The target was a DUF4279 domain-containing protein from Pseudomonadaceae, possibly a single domain of it.

Target sequence: MTSTVLVRLIVDTDSEKDMPATEVAAAVSRDFYHPEILDELIREVFNSALEKRYVAQISGLKKLKPEVGVSIRSDEGIRPSFHLSWETLCLISEAGAELDFDPYVF

Starting nanobody, numbered sequentially along the chain: QVQLVESGGGLVQAGGSLRLSCAASGFTLTPYSVWWYRQAPGKEREWVAAIFLRAGSTWYADSVKGRFTISRDNAKNTVYLQMNSLKPEDTAVYYCNVVQGLGPGDSENYWGQGTQVTVSA

A model of the two together, with the target as the first chain:
């Protein structure tokens, strides 16, 4: 029985033109999953992207369209639940981000 | 008409404190995020701290965690950077940047003029 979670901050740096670039600005993962950990991982992925200056470097090029990608691999047919606090929802919204949630149940 | 003004820089001895202000006029800071950057001579711009004003989330670079605190006063349309335990390597021009979304690359962001912070040994 193993569940894993991967949270990524994904950015689209040029969605209009000849240089479509979907890049992973940061990623964090755990080899376990509980719904309450998502707030921590989302905060961590933003902090990682900001500290490494990746977002600032990309932002100097074009308008960013960010996406928070949550991938959960849940084994043995168990459906993963999730929980996001009001503060996390505000963070995602204020960043102008969409949320993509991919629960993989095996 | 739209202005973003940093203030509060100066000369301070190592171990001292300063509080920087980033005051906006001509627009309301909420719903924006406010980012502090710094740049020392001959070096690239370095991110320092950020606040997402609606969420209330604050973020800090590892080099300043535990020493710097970002806060806001909505009534004064101002964001502050409290800098404690200052070190000579904190010497830089500090800039605030107001953006909608992530980072300064959006064409609809605003930068202040910068305020000099000098920390003497």

All structures and outcomes here were computational predictions, judged at the binding interface rather than measured.

## Candidate 1

The Gly105Ser and Asp106Thr mutations enhanced predicted affinity for the target. In the binder's CDR3, Gly105 had grazed target Lys62 and Lys63, and Asp106 had grazed Lys63. Neither replacement made a lasting contact, so the contacts did not explain the gain. This candidate became the incumbent, the design to beat.

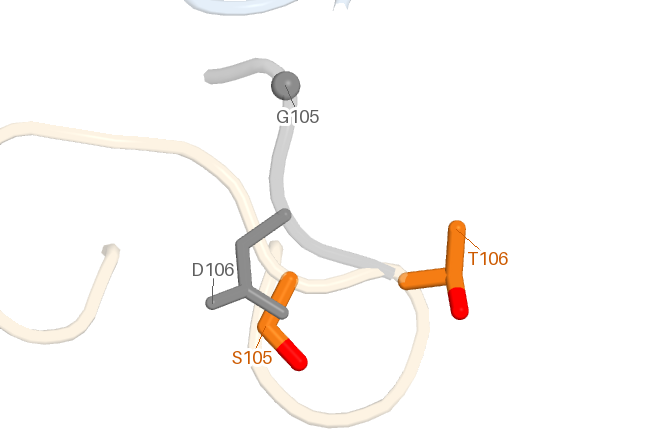
Gly105Ser and Asp106Thr, with no target residue near enough to draw; close-ups show old side chains gray, new ones orange and target residues blue. In every panel, a dashed line is a polar contact in that particular model; the description keeps to bonds found in a majority of the models.

## Candidate 2

Carrying Tyr32Asn and Pro104Tyr, the binder was predicted to roughly match the incumbent. CDR1 position 32 only brushed target Glu94, before and after. Pro104 had skimmed target Leu61, Lys62 and Lys63, whereas tyrosine lay against Val11, Val55, Leu64 and Pro66. That added hydrophobic contact brought the pair no net benefit, and the incumbent stayed.

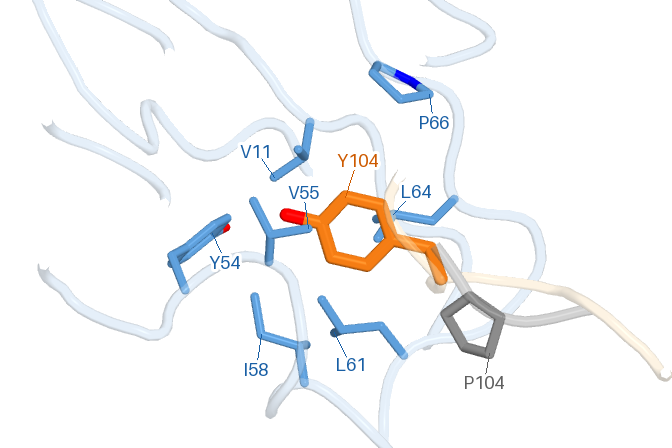
Pro104Tyr with target Val11, Val55, Leu64 and Pro66.

## Candidate 3

Tyr32His and Ala55Phe were evaluated next, giving a far looser predicted binder that could not be placed reliably. Tyr32 had been marginal, but CDR2's Ala55 had nestled against target Cys90 and Leu91 while its backbone hydrogen-bonded to Glu94. A phenyl ring may not have fitted so close to that helix.

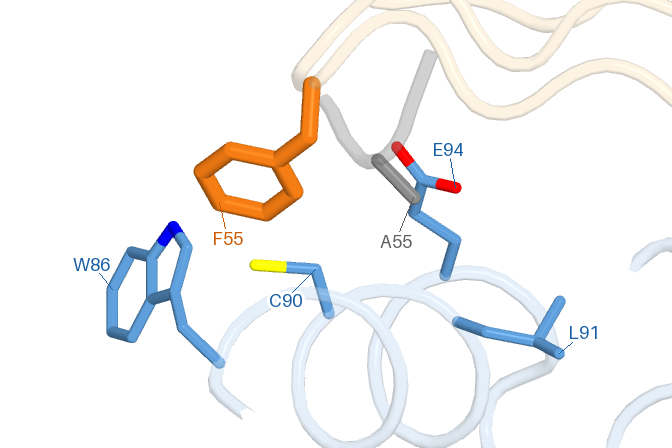
Ala55Phe with target Trp86, Cys90, Leu91 and Glu94.

## Candidate 4

With Thr30Ser and Phe52Trp, predicted binding deteriorated sharply, and no dependable binding geometry emerged. Thr30 in CDR1 had made no regular contact, while Phe52 in CDR2 had rested against target Leu91, Glu94 and Ala95. The larger indole was the likelier culprit, perhaps crowding a site suited to phenylalanine.

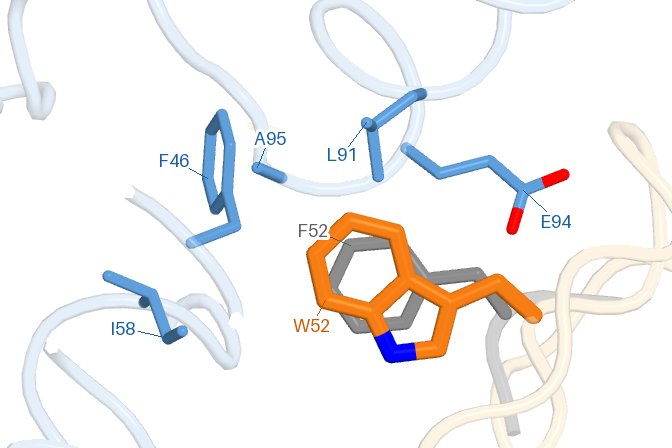
Phe52Trp with target Leu91, Glu94 and Ala95.

## Candidate 5

When Thr58Gly and Gly103Ala were introduced, predicted binding weakened and the binder's placement became uncertain. Thr58 in CDR2 had hydrogen-bonded through its backbone to target Arg43, and Gly103 in CDR3 had grazed target Leu64. Adding a glycine could have loosened one loop, and removing one could have strained the other.

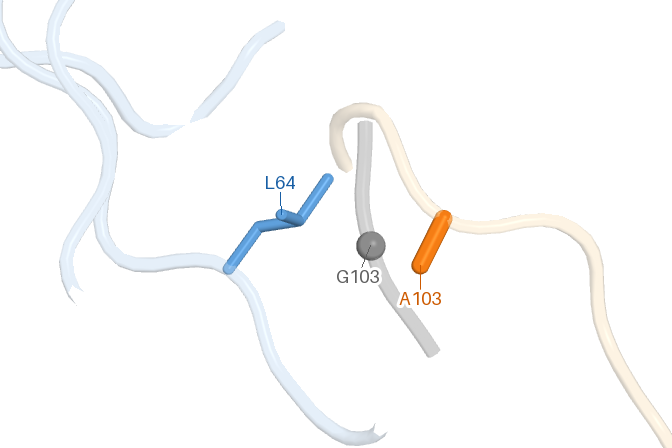
Gly103Ala beside target Leu64.

## Candidate 6

The Trp59Glu and Gly101Trp mutations greatly reduced predicted affinity, leaving no trustworthy model of the complex. CDR2's Trp59 had covered target Phe46, Asn47, Leu50 and Leu91, a largely nonpolar patch ill suited to a carboxylate. CDR3's Gly101 had shared a backbone-to-backbone hydrogen bond with target Glu94, which a bulky ring might have disturbed. Either change could have been responsible.

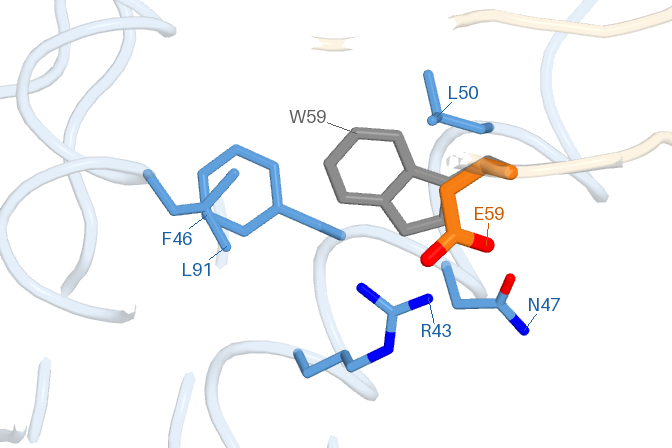
Trp59Glu, laid onto the earlier pose, with target Phe46, Asn47, Leu50 and Leu91.

## Candidate 7

Carrying Thr30Ser and Phe52Gly, the binder formed a far weaker predicted interaction, with no clear orientation. Glycine removed the ring that had met target Leu91, Glu94 and Ala95. Together with candidate 4, this suggested that position 52 needed a particular size, although both shared Thr30Ser, away from the interface.

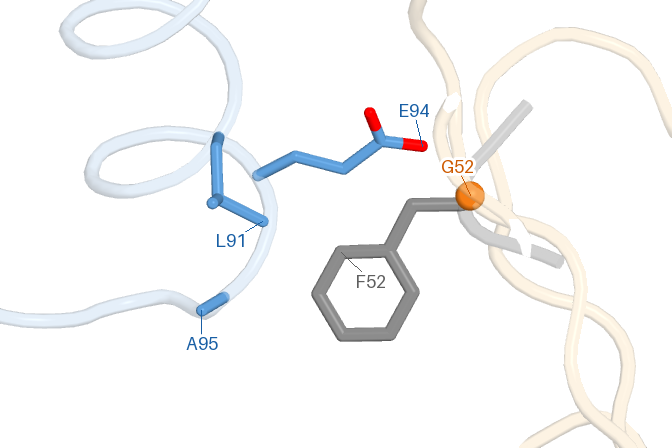
Phe52Gly, laid onto the earlier pose, with target Leu91, Glu94 and Ala95.

## Candidate 8

Phe52Lys and Leu102Val came next, yielding a much looser predicted binder with no credible placement. Lysine offered a charge to target Glu94 but lacked a flat face for Leu91 and Ala95. Valine shortened a CDR3 side chain that had reached target Phe46, Pro66 and Ala95. Both mutations plausibly sacrificed hydrophobic contact.

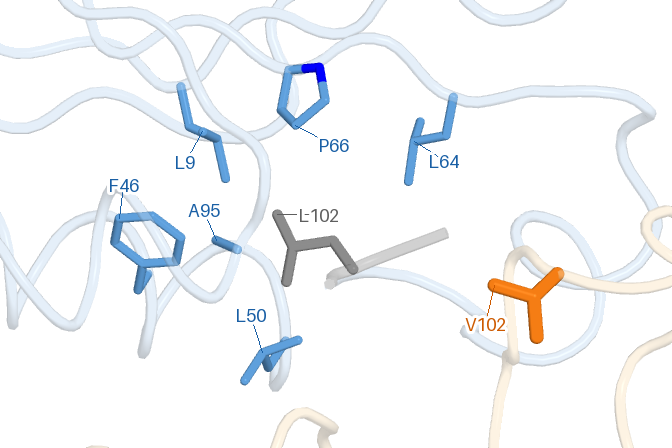
Leu102Val, laid onto the earlier pose, with target Phe46, Pro66 and Ala95.

## Candidate 9

With Tyr32Pro and Gly101Arg, predicted binding improved, and the candidate became the incumbent. Proline, like tyrosine, only brushed target Glu94. Where Gly101 had bonded to Glu94 alone, arginine hydrogen-bonded to the backbones of target Ile58, Glu94 and Ala95 and lay against Gly96. Carbonyl oxygens at helix ends often lack partners, so a long, positive hydrogen-bond donor probably suited this site.

The pose also shifted. Binder Trp35 gained contact with target Ile58 and Ser59, and binder Arg54 with Cys90. Binder Trp47 left target Glu51, and binder Leu102 left Phe46 and Pro66. The gain could not be assigned to arginine alone.

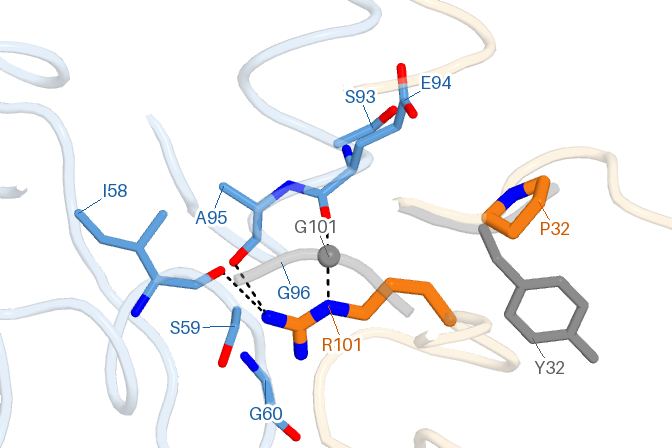
Gly101Arg and Tyr32Pro with target Ile58, Glu94, Ala95 and Gly96, the old binder laid onto the new pose.

## Candidate 10

When Phe52Tyr and Arg101Ala were introduced, predicted binding weakened severely, and the complex could not be modelled with confidence. Alanine had no means of replacing arginine's side-chain hydrogen bonds to the target backbone. Tyrosine added a hydroxyl to the ring beside target Leu91 and Ala95, where it may have lacked room or a partner.

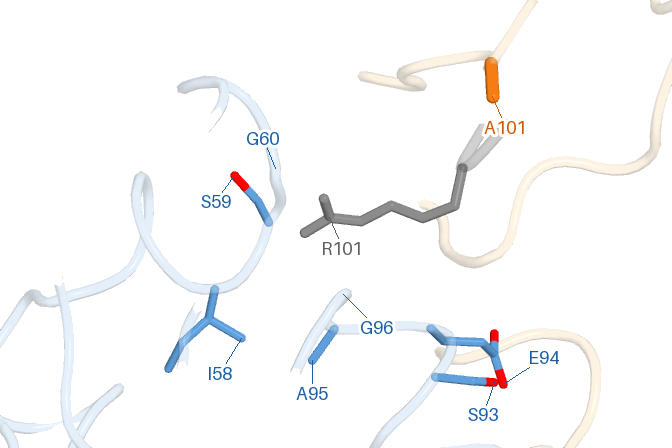
Arg101Ala, laid onto the earlier pose, with target Ile58, Glu94, Ala95 and Gly96.

## Candidate 11

The Arg101Leu and Ser105Thr mutations sharply reduced predicted affinity and left the pose in doubt. Ser105 had only skimmed target Lys63 and Lys65, which pointed to position 101. Leucine supplied bulk but no side-chain donors for the backbone of target Ile58, Glu94 and Ala95.

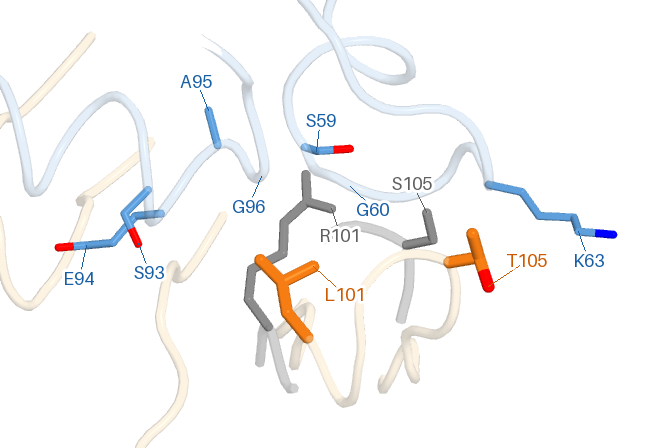
Arg101Leu and Ser105Thr with target Lys63, Glu94, Ala95 and Gly96.

## Candidate 12

Carrying Phe52Tyr and Ser107Asp, the binder was predicted to interact far more weakly, with no reliable arrangement. Ser107 in CDR3 had hydrogen-bonded to the backbone of target Gly60, and aspartate could not donate a bond as serine's hydroxyl can. Tyrosine again altered the ring facing target Leu91, Glu94 and Ala95. Keeping Arg101 was not enough to offset this pair.

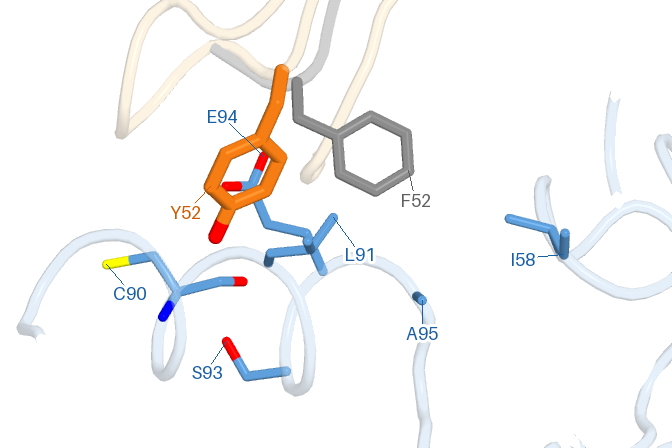
Phe52Tyr, laid onto the earlier pose, with target Leu91, Glu94 and Ala95.

## Candidate 13

Phe52Trp and Arg101Ile were evaluated together, producing a far looser predicted binder whose position remained unresolved. Tryptophan enlarged the ring against target Leu91 and Ala95, while isoleucine put a branched hydrocarbon where arginine had bonded to the target backbone. Both changes disturbed contacts around target Glu94, and their effects could not be separated.

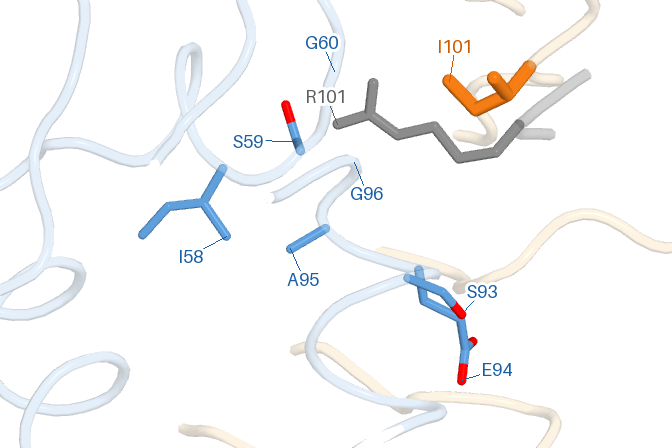
Arg101Ile, laid onto the earlier pose, with target Ile58, Glu94, Ala95 and Gly96.

## Candidate 14

With Arg101Phe and Pro104Ala, predicted binding deteriorated, although a pose survived. Phenylalanine lay against target Gly60 and Gly96 but lacked arginine's hydrogen bonds. Pro104 had grazed target Lys65 and Gly96, whereas alanine's backbone bonded to Lys65. Binder Ser107 also lost its bond to Gly60, and binder Trp111 its contact with target Leu61. The new contacts apparently did not repay these losses.

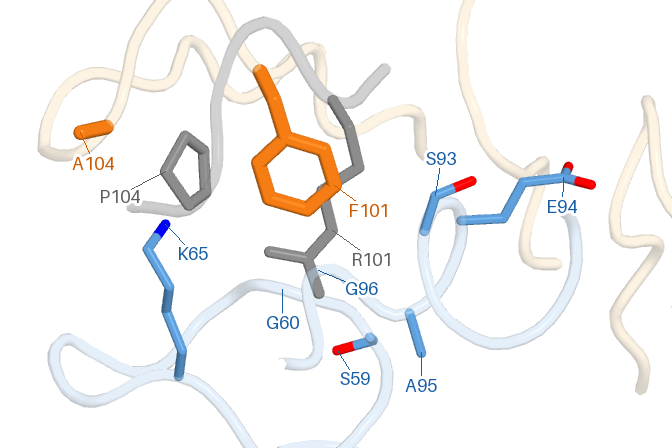
Arg101Phe and Pro104Ala with target Gly60, Lys65 and Gly96.

## Candidate 15

When Val34Ile and Ser57Met were introduced, predicted binding improved, making this candidate the incumbent. CDR1 position 34 had no persistent target contact with either residue. Ser57 in CDR2 had none either, but methionine reached target Arg43, Glu87 and Leu91. Its flexible, nonpolar chain could cover leucine and the hydrocarbon stems of the charged residues. This was the likelier source of the gain, though isoleucine might have helped within the nanobody.

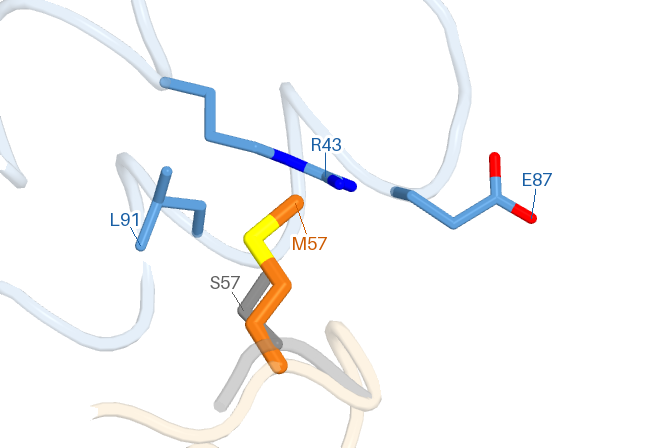
Ser57Met with target Arg43, Glu87 and Leu91.

## Candidate 16

The Phe52Leu and Val99Ile mutations greatly reduced predicted affinity, and no convincing pose remained. Leucine kept a nonpolar group for target Leu91 and Ala95 but gave up the flat ring. Isoleucine enlarged a CDR3 side chain already touching target Gly60 and Leu61. Both changes were conservative, suggesting that shape mattered as well as hydrophobicity.

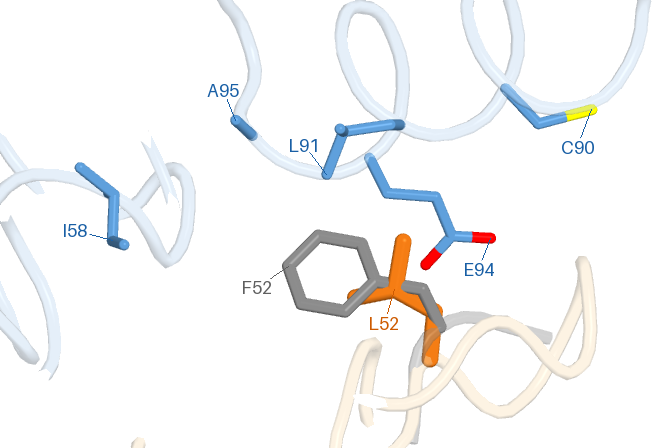
Phe52Leu with target Leu91, Glu94 and Ala95.

## Candidate 17

Carrying Asn97Ile and Val99Asn in CDR3, the binder formed a weaker predicted interaction than the incumbent. Asn97 had brushed target Leu61, and isoleucine made no consistent contact. Asn99 exchanged valine's contact with target Gly60 and Leu61 for a hydrogen bond to the Ser59 backbone. Binder Trp59 also lost touch with target Arg43 and Phe46. The polar contact seemed insufficient compensation for the lost packing.

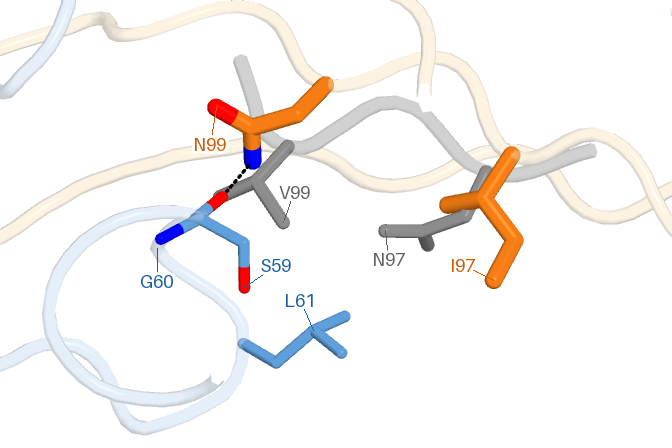
Val99Asn and Asn97Ile with target Ser59, Gly60 and Leu61.

## Candidate 18

Phe52Tyr and Arg101Pro were evaluated next, giving a much looser predicted binder that could not be positioned with confidence. Proline offered no donor to replace arginine's bonds to the backbone of target Glu94 and Ala95, and it constrained the loop. Tyrosine once more brought a hydroxyl to the site beside target Leu91. Either could have caused the loss.

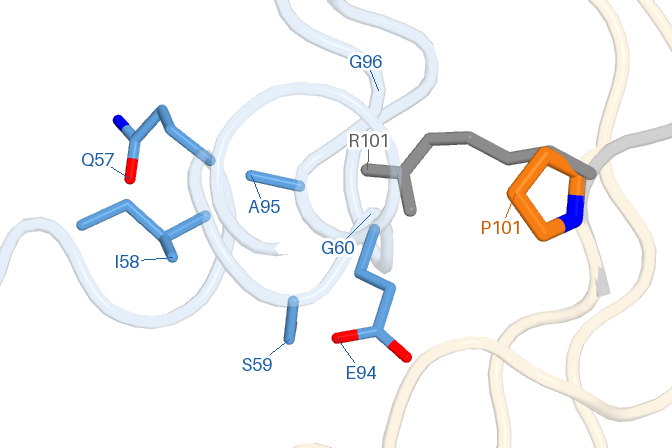
Arg101Pro, laid onto the earlier pose, with target Glu94, Ala95 and Gly96.

## The final design and its target

Candidate 15 was the best overall, carrying Tyr32Pro, Val34Ile, Ser57Met, Gly101Arg, Gly105Ser and Asp106Thr. Its predicted binding was far better than the starting design's, and its modelled interface was moderately confident.

Final sequence: QVQLVESGGGLVQAGGSLRLSCAASGFTLTPPSIWWYRQAPGKEREWVAAIFLRAGMTWYADSVKGRFTISRDNAKNTVYLQMNSLKPEDTAVYYCNVVQRLGPSTSENYWGQGTQVTVSA

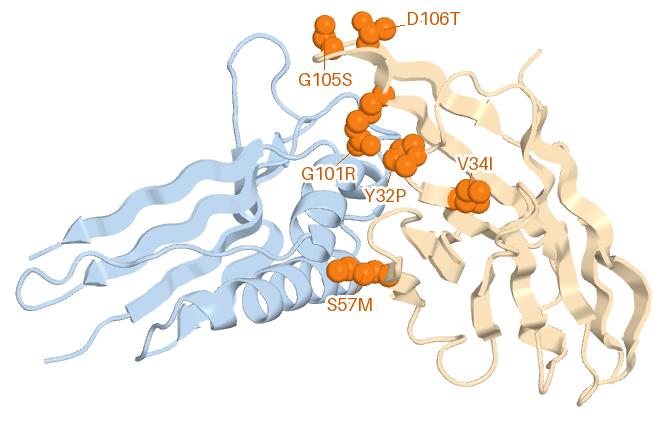
The final complex, with the target pale blue, the binder pale orange and side chains that differ from the start as orange spheres.

Because mutations came in pairs, preferences at single positions remained inferences. The predictions favored a close fit to the target helix bearing Cys90, Leu91, Glu94 and Ala95. On the binder, that meant phenylalanine at 52, a small residue at 55, and backbone hydrogen bonds to Glu94 from positions 53 to 55. They also favored a long, nonpolar methionine at 57 and arginine at 101, bonding to the target backbone at the helix end.

Elsewhere, the favored design set aromatic binder residues Trp35, Tyr37, Trp47 and Trp59 against the target surface around Phe46, Leu50, Val55 and Ile58. Binder Val99 and Trp111 covered target Leu61. Binder Asp62 remained near the like-charged target Glu51, a possible liability that was never tested.

The predictions disfavored every candidate that replaced binder Phe52 or exchanged Arg101 for a nonpolar residue. They also argued against bulk at 55, an acidic residue at 59 or 107, and a larger or polar residue in place of Val99.